Designing a minibinder against a TonB-dependent receptor

The target is a TonB-dependent receptor from an Akkermansiaceae bacterium.

Target sequence: MNFTDTQRLGSEIEISYQKHIWEMKLHYTQMEATFRSGEYDGRKIYLVPEQEFSAVLSIRPHKNFTLQAEYQYTGSSYEGNDFLNEKEQLPSYAVTNLLLRYEPKPNISFYMRVNNLLDESYATIKYNGVWYPAAGRTFQLGVRHEF

Starting binder: QYPFGFEMVINFRAGNPEELLIIIANFLKAAAFVLKADEEMDGADDKERRKPPPEVAEAMEQWQKEMRELIKKMEEEER

Structure prediction before any mutation:
């Protein structure tokens, strides 16, 4: 009843590589999400990106150090309540994150993370013409000590 | 196994490289203290190591307090 009958069809590809100090994981998703009943039958579901891609690249230049970069791409989507797919879409965006981890011993970890390294301005949600922006570049420092 | 532990995490924004370096420098001071304290615990009885040493716990709590104050001051100066 309502407009809640939906269909999500797609494919997903994952590629993994590890050799020596390098590790890479790539993940790609293509999906079409549509309403399958009611007034909007055949229309694309709002706030659903149809393409997503992520890449995680890791290097261990020493057994105690890990450097990792993460790239996440999100394709465009229709804004909230855009049942007819007639409004301006939310643009695609890409965010890059970095992590440095130092583990001098198994019971001690130090790390630094940079979220949104390039300070990209983007939003994951838009309703009624109002954008809900995501955070810009932020940093995290952390210590884990077990004893 | 290690029956006790803690994780302390500071999240922040930095408006320029100098602010970032100041925060990192303070973090490195805390890291050095953790490494020194852990070395002292390695020489202790295994049962005694299972309790958090007071100097480590105090230092990490003080570091977290100082970092939050530094971050707050930096955010106020950006206004």
């Amino acid at each position: 009843m309502n407009f809640t009958d939906t269909q999500r069809l797609g494919s997903e590809i994952e590629i993994s590589y590890q050799k020596h100090i390098w590790e890479m994981k790539l993940h790609y998703t293509q999906m079409e999400a549509t309403f399958r009943s009611g007034e909007y039958d055949g229309r694309k579901i709002y706030l659903v990106p149809e393409q997503e891609f992520s890449a995680v690249l890791s290097i261990r230049p020493h057994k105690n150090f890990t450097l990792q970069a993460e790239y996440q791409y999100t394709g465009s989507s229709y804004e909230g309540n855009d049942f007819l797919n007639e409004k301006e879409q939310l643009p695609s965006y890409a965010v890059t994150n970095l992590l440095l981890r130092y583990e001098p011993k198994p019971n001690i970890s130090f790390y630094m993370r940079v979220n949104n390294l390039l300070d990209e301005s983007y939003a994951t949600i838009k309703y009624n013409g109002v954008w809900y922006p995501a955070a810009g570049r932020t940093f995290q420092l952390g210590v884990r000590h077990e004893f | 196994q290690y029956p006790f532990g803690f994780e302390m995490v500071i999240n922040f924004r930095a408006g320029n490289p100098e602010e970032l370096l100041i925060i990192i420098a303070n973090f490195l001071k805390a890291a050095a203290f953790v490494l020194k304290a852990d070395e002292e615990m390695d020489g202790a009885d295994d049962k005694e190591r299972r309790k958090p040493p007071p100097e480590v716990a105090e230092a990490m709590e003080q570091w977290q307090k100082e970092m939050r104050e530094l971050i707050k001051k930096m955010e106020e100066e950006e206004r």

Every structure and binding outcome here comes from computation rather than experiment.

The first variant of the parent sequence, meaning the best binder so far, is Y2F/I24M/F27D/A31N. Binder Y2 rests against target N107, E146 and F147. On the binder's first helix, I24 touches target M112, F27 covers F110 and L141 through V143, and A31 meets F110. With these replacements installed, the binder is predicted to be far inferior, and no reliable pose emerges. Putting a charge and a polar amide against a greasy surface is a likely cause.

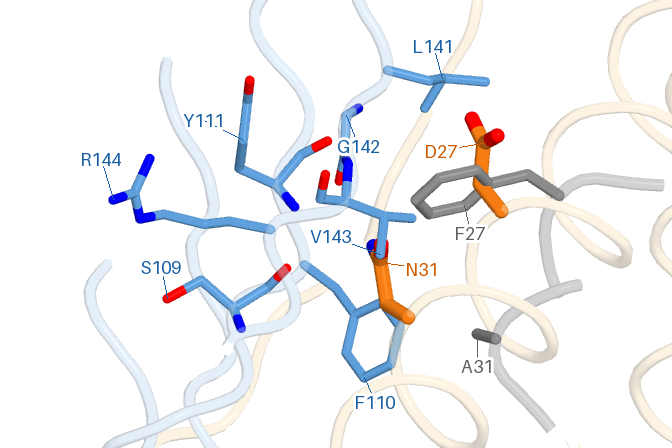
F27D and A31N near target F110, L141 and V143, overlaid on the parent's pose, with old side chains gray, new ones orange and target residues blue. Only one of the repeated predictions is pictured each time, with dashes for its possible hydrogen bonds; a bond that most other predictions lack is treated as absent in the text.

Next comes F6H/L20K/L35G/D38W. Binder F6 lies against target H145 and F147, L20 against F139, and L35 against P104 and F110. Binder D38 forms a salt bridge with target K105 and hydrogen bonds with N107 and H145. As long as this set is included, the binder is expected to badly underperform the parent sequence. The model cannot place it with confidence, plausibly because hydrophobic packing and a polar network are disrupted together.

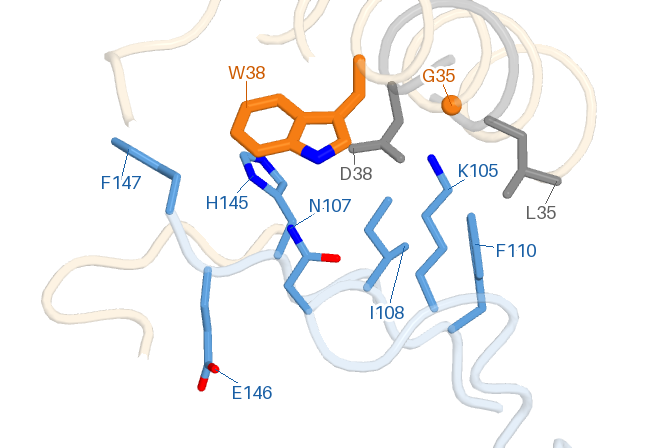
D38W and L35G with target K105, N107, I108, F110 and H145.

F4L/F12K/R13A/F27Y changes binder F4, which pairs with target F147, and F12, which pairs with F139 and touches L141. It also changes R13, beside target T138, and F27 again. Predicted binding deteriorates sharply, leaving no trustworthy pose. A lysine among the target's hydrophobic side chains is a reasonable suspect, though it is not tested alone.

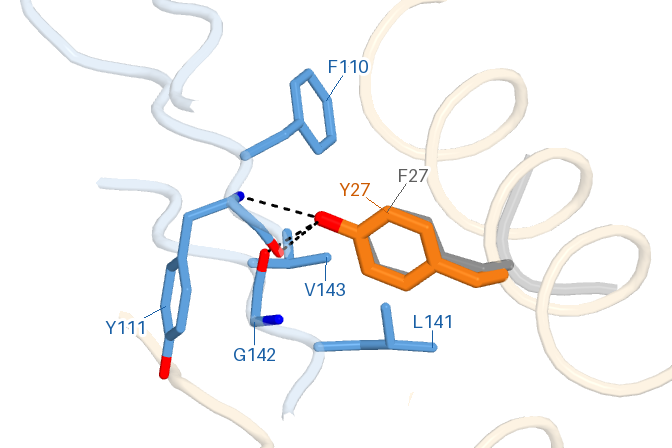
F27Y with target F110, Y111 and L141 through V143.

F12H/F27M replaces just the two binder phenylalanines that share target L141. The binder is now predicted to engage the target far less readily, without a dependable pose. Histidine is more polar and methionine lacks a flat ring, so this patch may need broad, largely nonpolar rings at one or both positions.

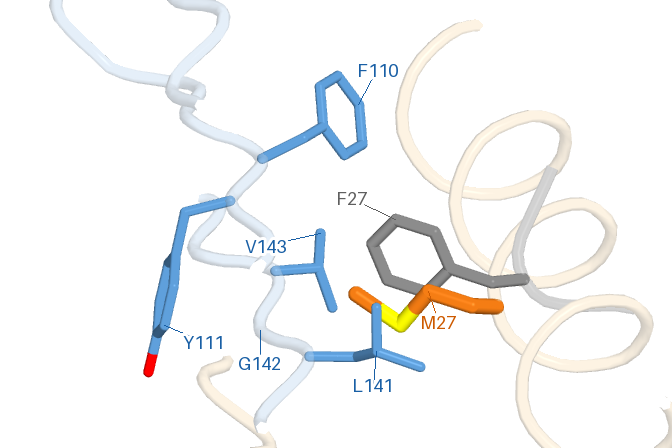
F27M beside target F110, Y111 and L141 through V143.

F4L/E7P/F27W/L35P revisits binder F4, F27 and L35 and adds E7, which forms a salt bridge with target R144 and a hydrogen bond with Y111. With these in place, the model rates the binder far inferior and finds no convincing complex. Proline has no backbone amide hydrogen and restricts the chain's shape, so one in the strand and another in the helix could distort both binding elements.

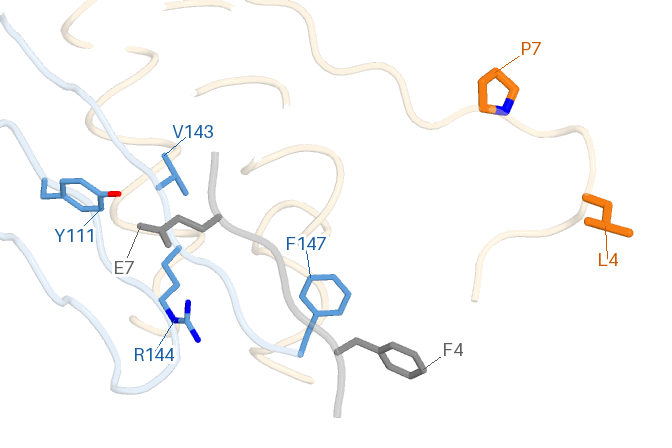
E7P and F4L overlaid on the parent's pose, near target Y111, R144 and F147.

In N11I/K51V, binder N11 starts out hydrogen bonded to target Q140, while K51 only grazes F147. Carrying this pair, the binder is expected to track the parent sequence closely, and the parent stays. I11 still lies against Q140 and V51 remains peripheral. The asparagine's hydrogen bond seems dispensable, perhaps because isoleucine suits a strand and keeps the packing.

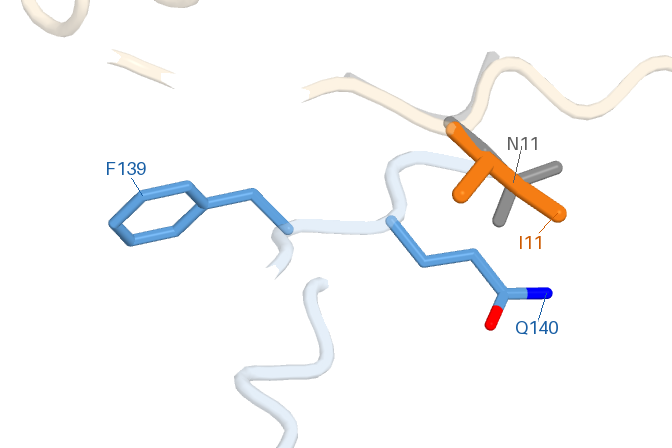
N11I next to target F139 and Q140.

G5E/F6Y alters binder G5, which skims target H145 through F147, and F6, whose backbone pairs with H145. Computed binding holds steady, so neither replacement is kept. Y6 preserves the backbone bond and the contact with F147. E5 gains a salt bridge to target R144 but also sits near the negatively charged E146, and the attraction and repulsion may cancel.

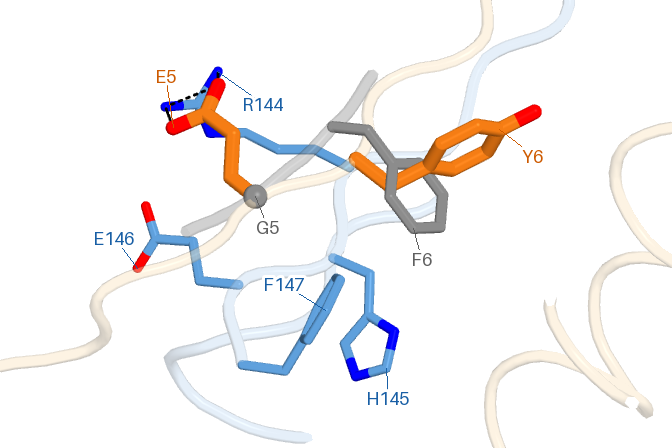
G5E and F6Y alongside target R144 through F147.

V9W/D42Q replaces binder V9, which leans on target Q140, and D42, which forms a salt bridge with K105. The binder is predicted to bind much as before, and the parent is retained. W9 still touches Q140, while Q42 gives up the bridge and just brushes N107. That bridge may matter little because binder D38 also pairs with K105.

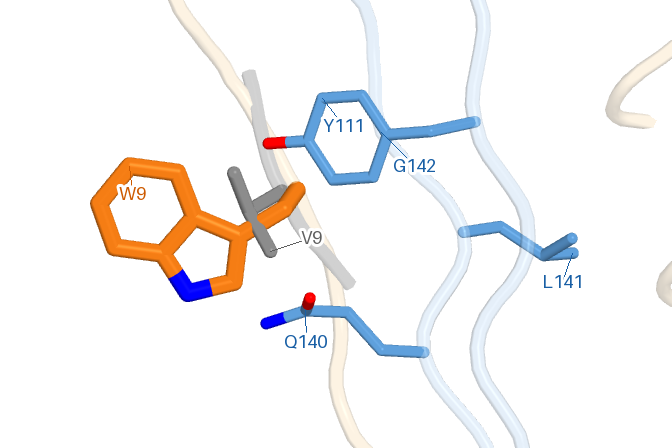
V9W near target Y111, Q140, L141 and G142.

G5F/E7N/N11R/L35E combines the strand positions near target E146, R144 and Q140 with the helix leucine that covers P104 and F110. With it installed, the modelled binder is far inferior and has no credible pose. A glutamate against that nonpolar patch could be costly, but the strand replacements may contribute too.

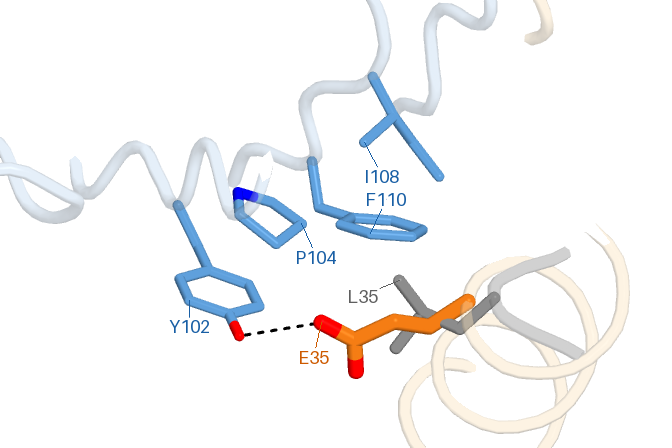
L35E among target Y102, P104, I108 and F110.

R13P/F27Y/A31P/M41K changes the binder's loop contact with target T138, its F27 and A31 contacts with F110, and M41, which rests on F147. With this combination included, the binder is predicted to fall far short of the parent sequence, with no settled placement. A proline in mid-helix is a plausible culprit, as is a lysine beside the target's aromatic ring.

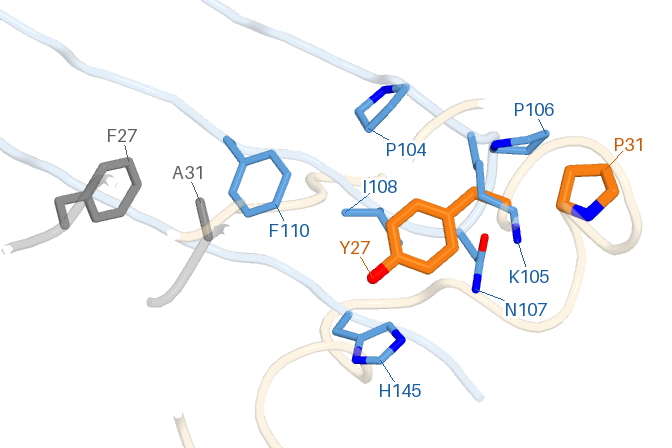
F27Y and A31P overlaid on the parent's pose, with target I108, F110 and H145.

F12E/D42E/P53V/V56A involves binder F12 on target F139 and L141, D42 at K105, P53 on F147, and V56, which lightly meets H145. Predicted binding drops steeply, and the pose is again uncertain. Every variant that makes position 12 polar or charged has fared this way, which suggests a need for a hydrophobic residue there, although each carries other replacements.

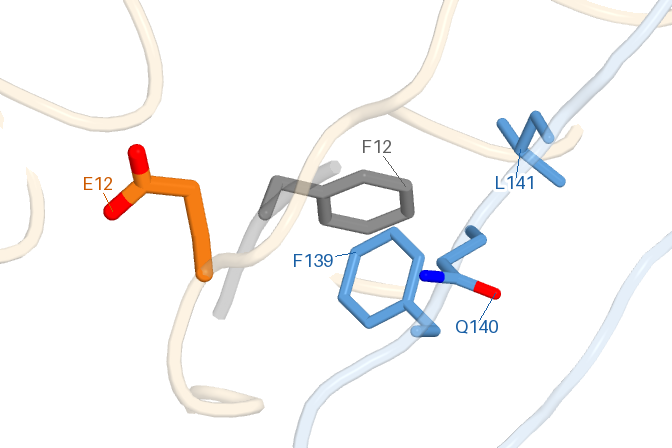
F12E facing target F139, Q140 and L141.

Next is M8Y/F27Y/A31V/A57M. Binder M8 pairs through its backbone with target V143, F27 and A31 share F110, and A57 has no lasting target contact. The binder is now predicted to bind more readily, and this variant becomes the parent sequence. Y27 hydrogen bonds to the backbone of target Y111 and G142 and packs against M112, L141 and V143. V31 covers F110, Y8 keeps the strand pairing, and M57 just reaches F147.

The tyrosine may help by adding a polar anchor while keeping a ring on the hydrophobic surface, but no variant isolates it. Its earlier appearances came with F12K or A31P, which could have masked any benefit.

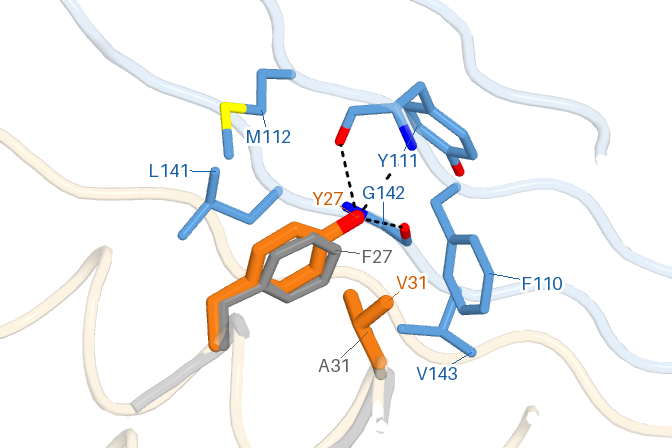
F27Y and A31V against target F110 through M112 and L141 through V143.

N11L/A14D replaces binder N11, the partner of target Q140, and A14, which touches F139. With both installed, the binder is predicted to be inferior to the new parent. L11 packs against Q140 without the hydrogen bond, and binder V9 loses its contact there. D14 gains a backbone bond and a salt bridge with target R137. Since isoleucine was tolerated at 11, the cost may come from placing a charge beside F139, but the contacts do not settle this.

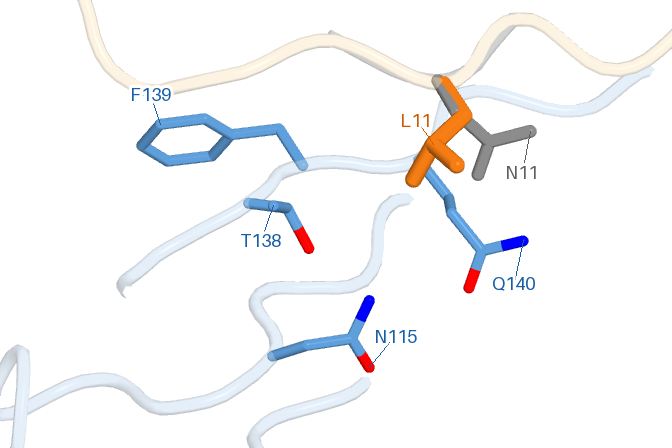
N11L near target N115, T138, F139 and Q140.

F4I/R13L/D38E/R50M changes binder F4 and R50, both on target F147, along with R13, now only loosely near T138, and D38 in its polar network. While these are included, the binder is expected to underperform the parent sequence. E38 keeps the bonds to target K105, N107 and H145, and L13 packs against T138. However, I4 retains only its backbone bond, M50 loses steady contact, and binder Y2 lets go of the target. Uncovering F147 is the likeliest explanation.

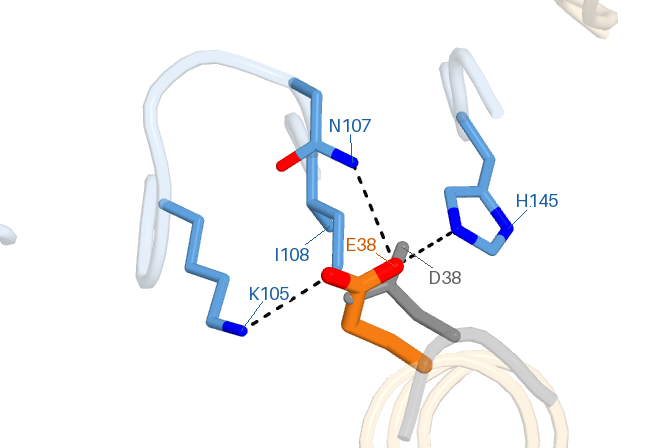
D38E with target K105, N107, I108 and H145.

In I10F/P52E, binder I10 pairs with the backbone of target L141, and P52 by now only skims F147. Computed binding improves, and both replacements join the parent sequence. F10 keeps the backbone bond and adds side-chain packing on L141, while E52 makes no steady contact. Binder F6 and Y8 settle onto target V143 as Y27 leaves it, and V56 reaches F147. The larger ring probably fills out the hydrophobic interface, though E52 could act indirectly.

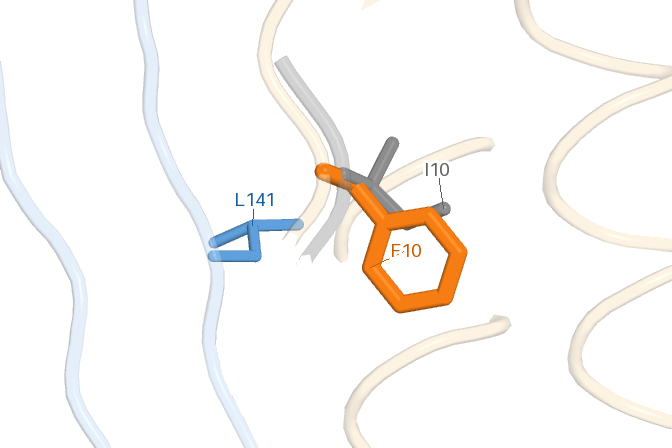
I10F beside target L141.

Q1G/M41L changes the binder's first residue, which has no regular target contact, and M41 on target F147. The binder is predicted to bind as before, so the parent stands. L41 takes over the same contact, suggesting that either nonpolar side chain will serve.

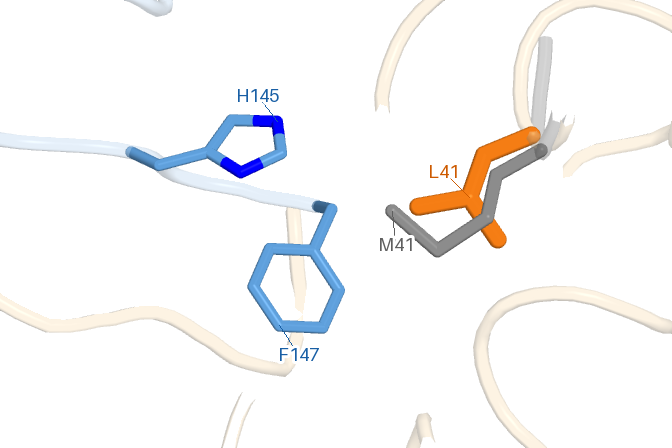
M41L near target H145 and F147.

P3G/N11P replaces binder P3, at the fringe of target F147, and N11, bonded to Q140. With this pair installed, the binder is predicted to be far inferior. The pose shifts: binder F4 now pairs with target H145 instead of F147, F6 pairs with V143, and P11 only grazes R137 and T138. The strand has slipped by two residues, possibly because proline disrupts its geometry, with the flexible glycine perhaps contributing.

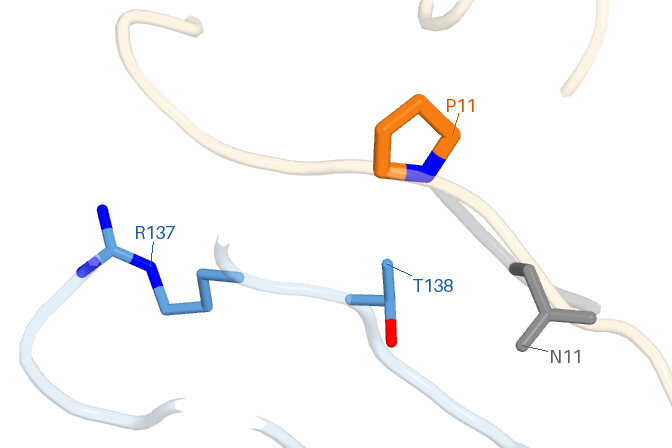
N11P near target R137 and T138, with the parent overlaid on the variant's pose.

F6N/L20M/Y27W/V56I changes binder F6 on target V143, H145 and F147, L20 on F139, Y27 with its bonds to Y111 and G142, and V56 on F147. With these included, the binder is expected to trail the parent sequence by a wide margin. M20 keeps its contact, but N6 holds only the backbone bond and I56 leaves F147. W27 packs against target F110 through M112 and L141 without the tyrosine's hydrogen bonds, while binder Y8 and F10 lose their packing. Removing one ring and enlarging another probably spoils the fit.

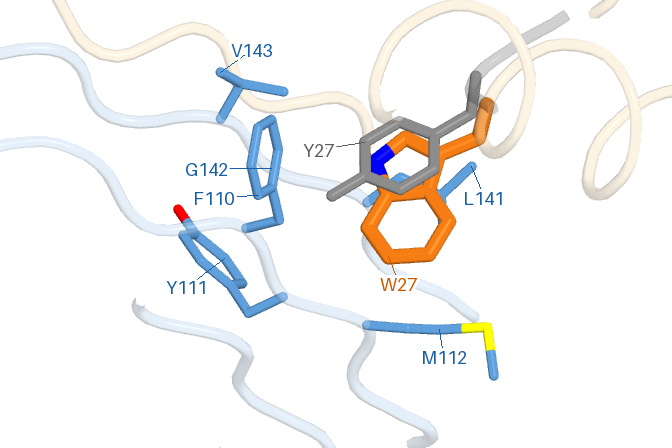
Y27W with target F110 through M112 and L141 through V143.

The best design overall carries M8Y/I10F/F27Y/A31V/P52E/A57M. It has a confidently modelled interface and is predicted to bind far better than the starting binder.

Final binder: QYPFGFEYVFNFRAGNPEELLIIIANYLKAVAFVLKADEEMDGADDKERRKEPPEVMEAMEQWQKEMRELIKKMEEEER

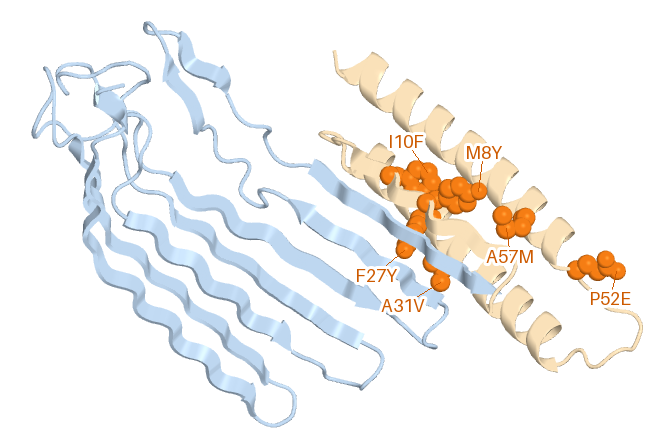
The final complex, with the target pale blue, the binder pale orange and side chains that differ from the start as orange spheres.

For this target, the predictions favor a binder strand that pairs with target F139 through F147 and has aromatic side chains at positions 4, 6, 8, 10 and 12. The intervening positions 5, 9 and 11 appear more forgiving, although extra bulk or a new salt bridge there brings no clear gain.

On the binder's first helix, they favor tyrosine at 27, reaching the backbone of target Y111 and G142, with nonpolar residues at 20 for F139 and at 31, 34 and 35 around F110. An acidic residue at 38 suits target K105, N107 and H145. Target F147 is best kept covered, here by binder Y2, F4, F6, M41 and the start of the second helix.

The predictions argue against prolines within the pairing strand or first helix, polar or charged replacements at 6, 12 and 35, and aspartate, methionine or tryptophan at 27. Each of these was tried alongside other replacements, so the overall pattern is firmer than the verdict on any single residue.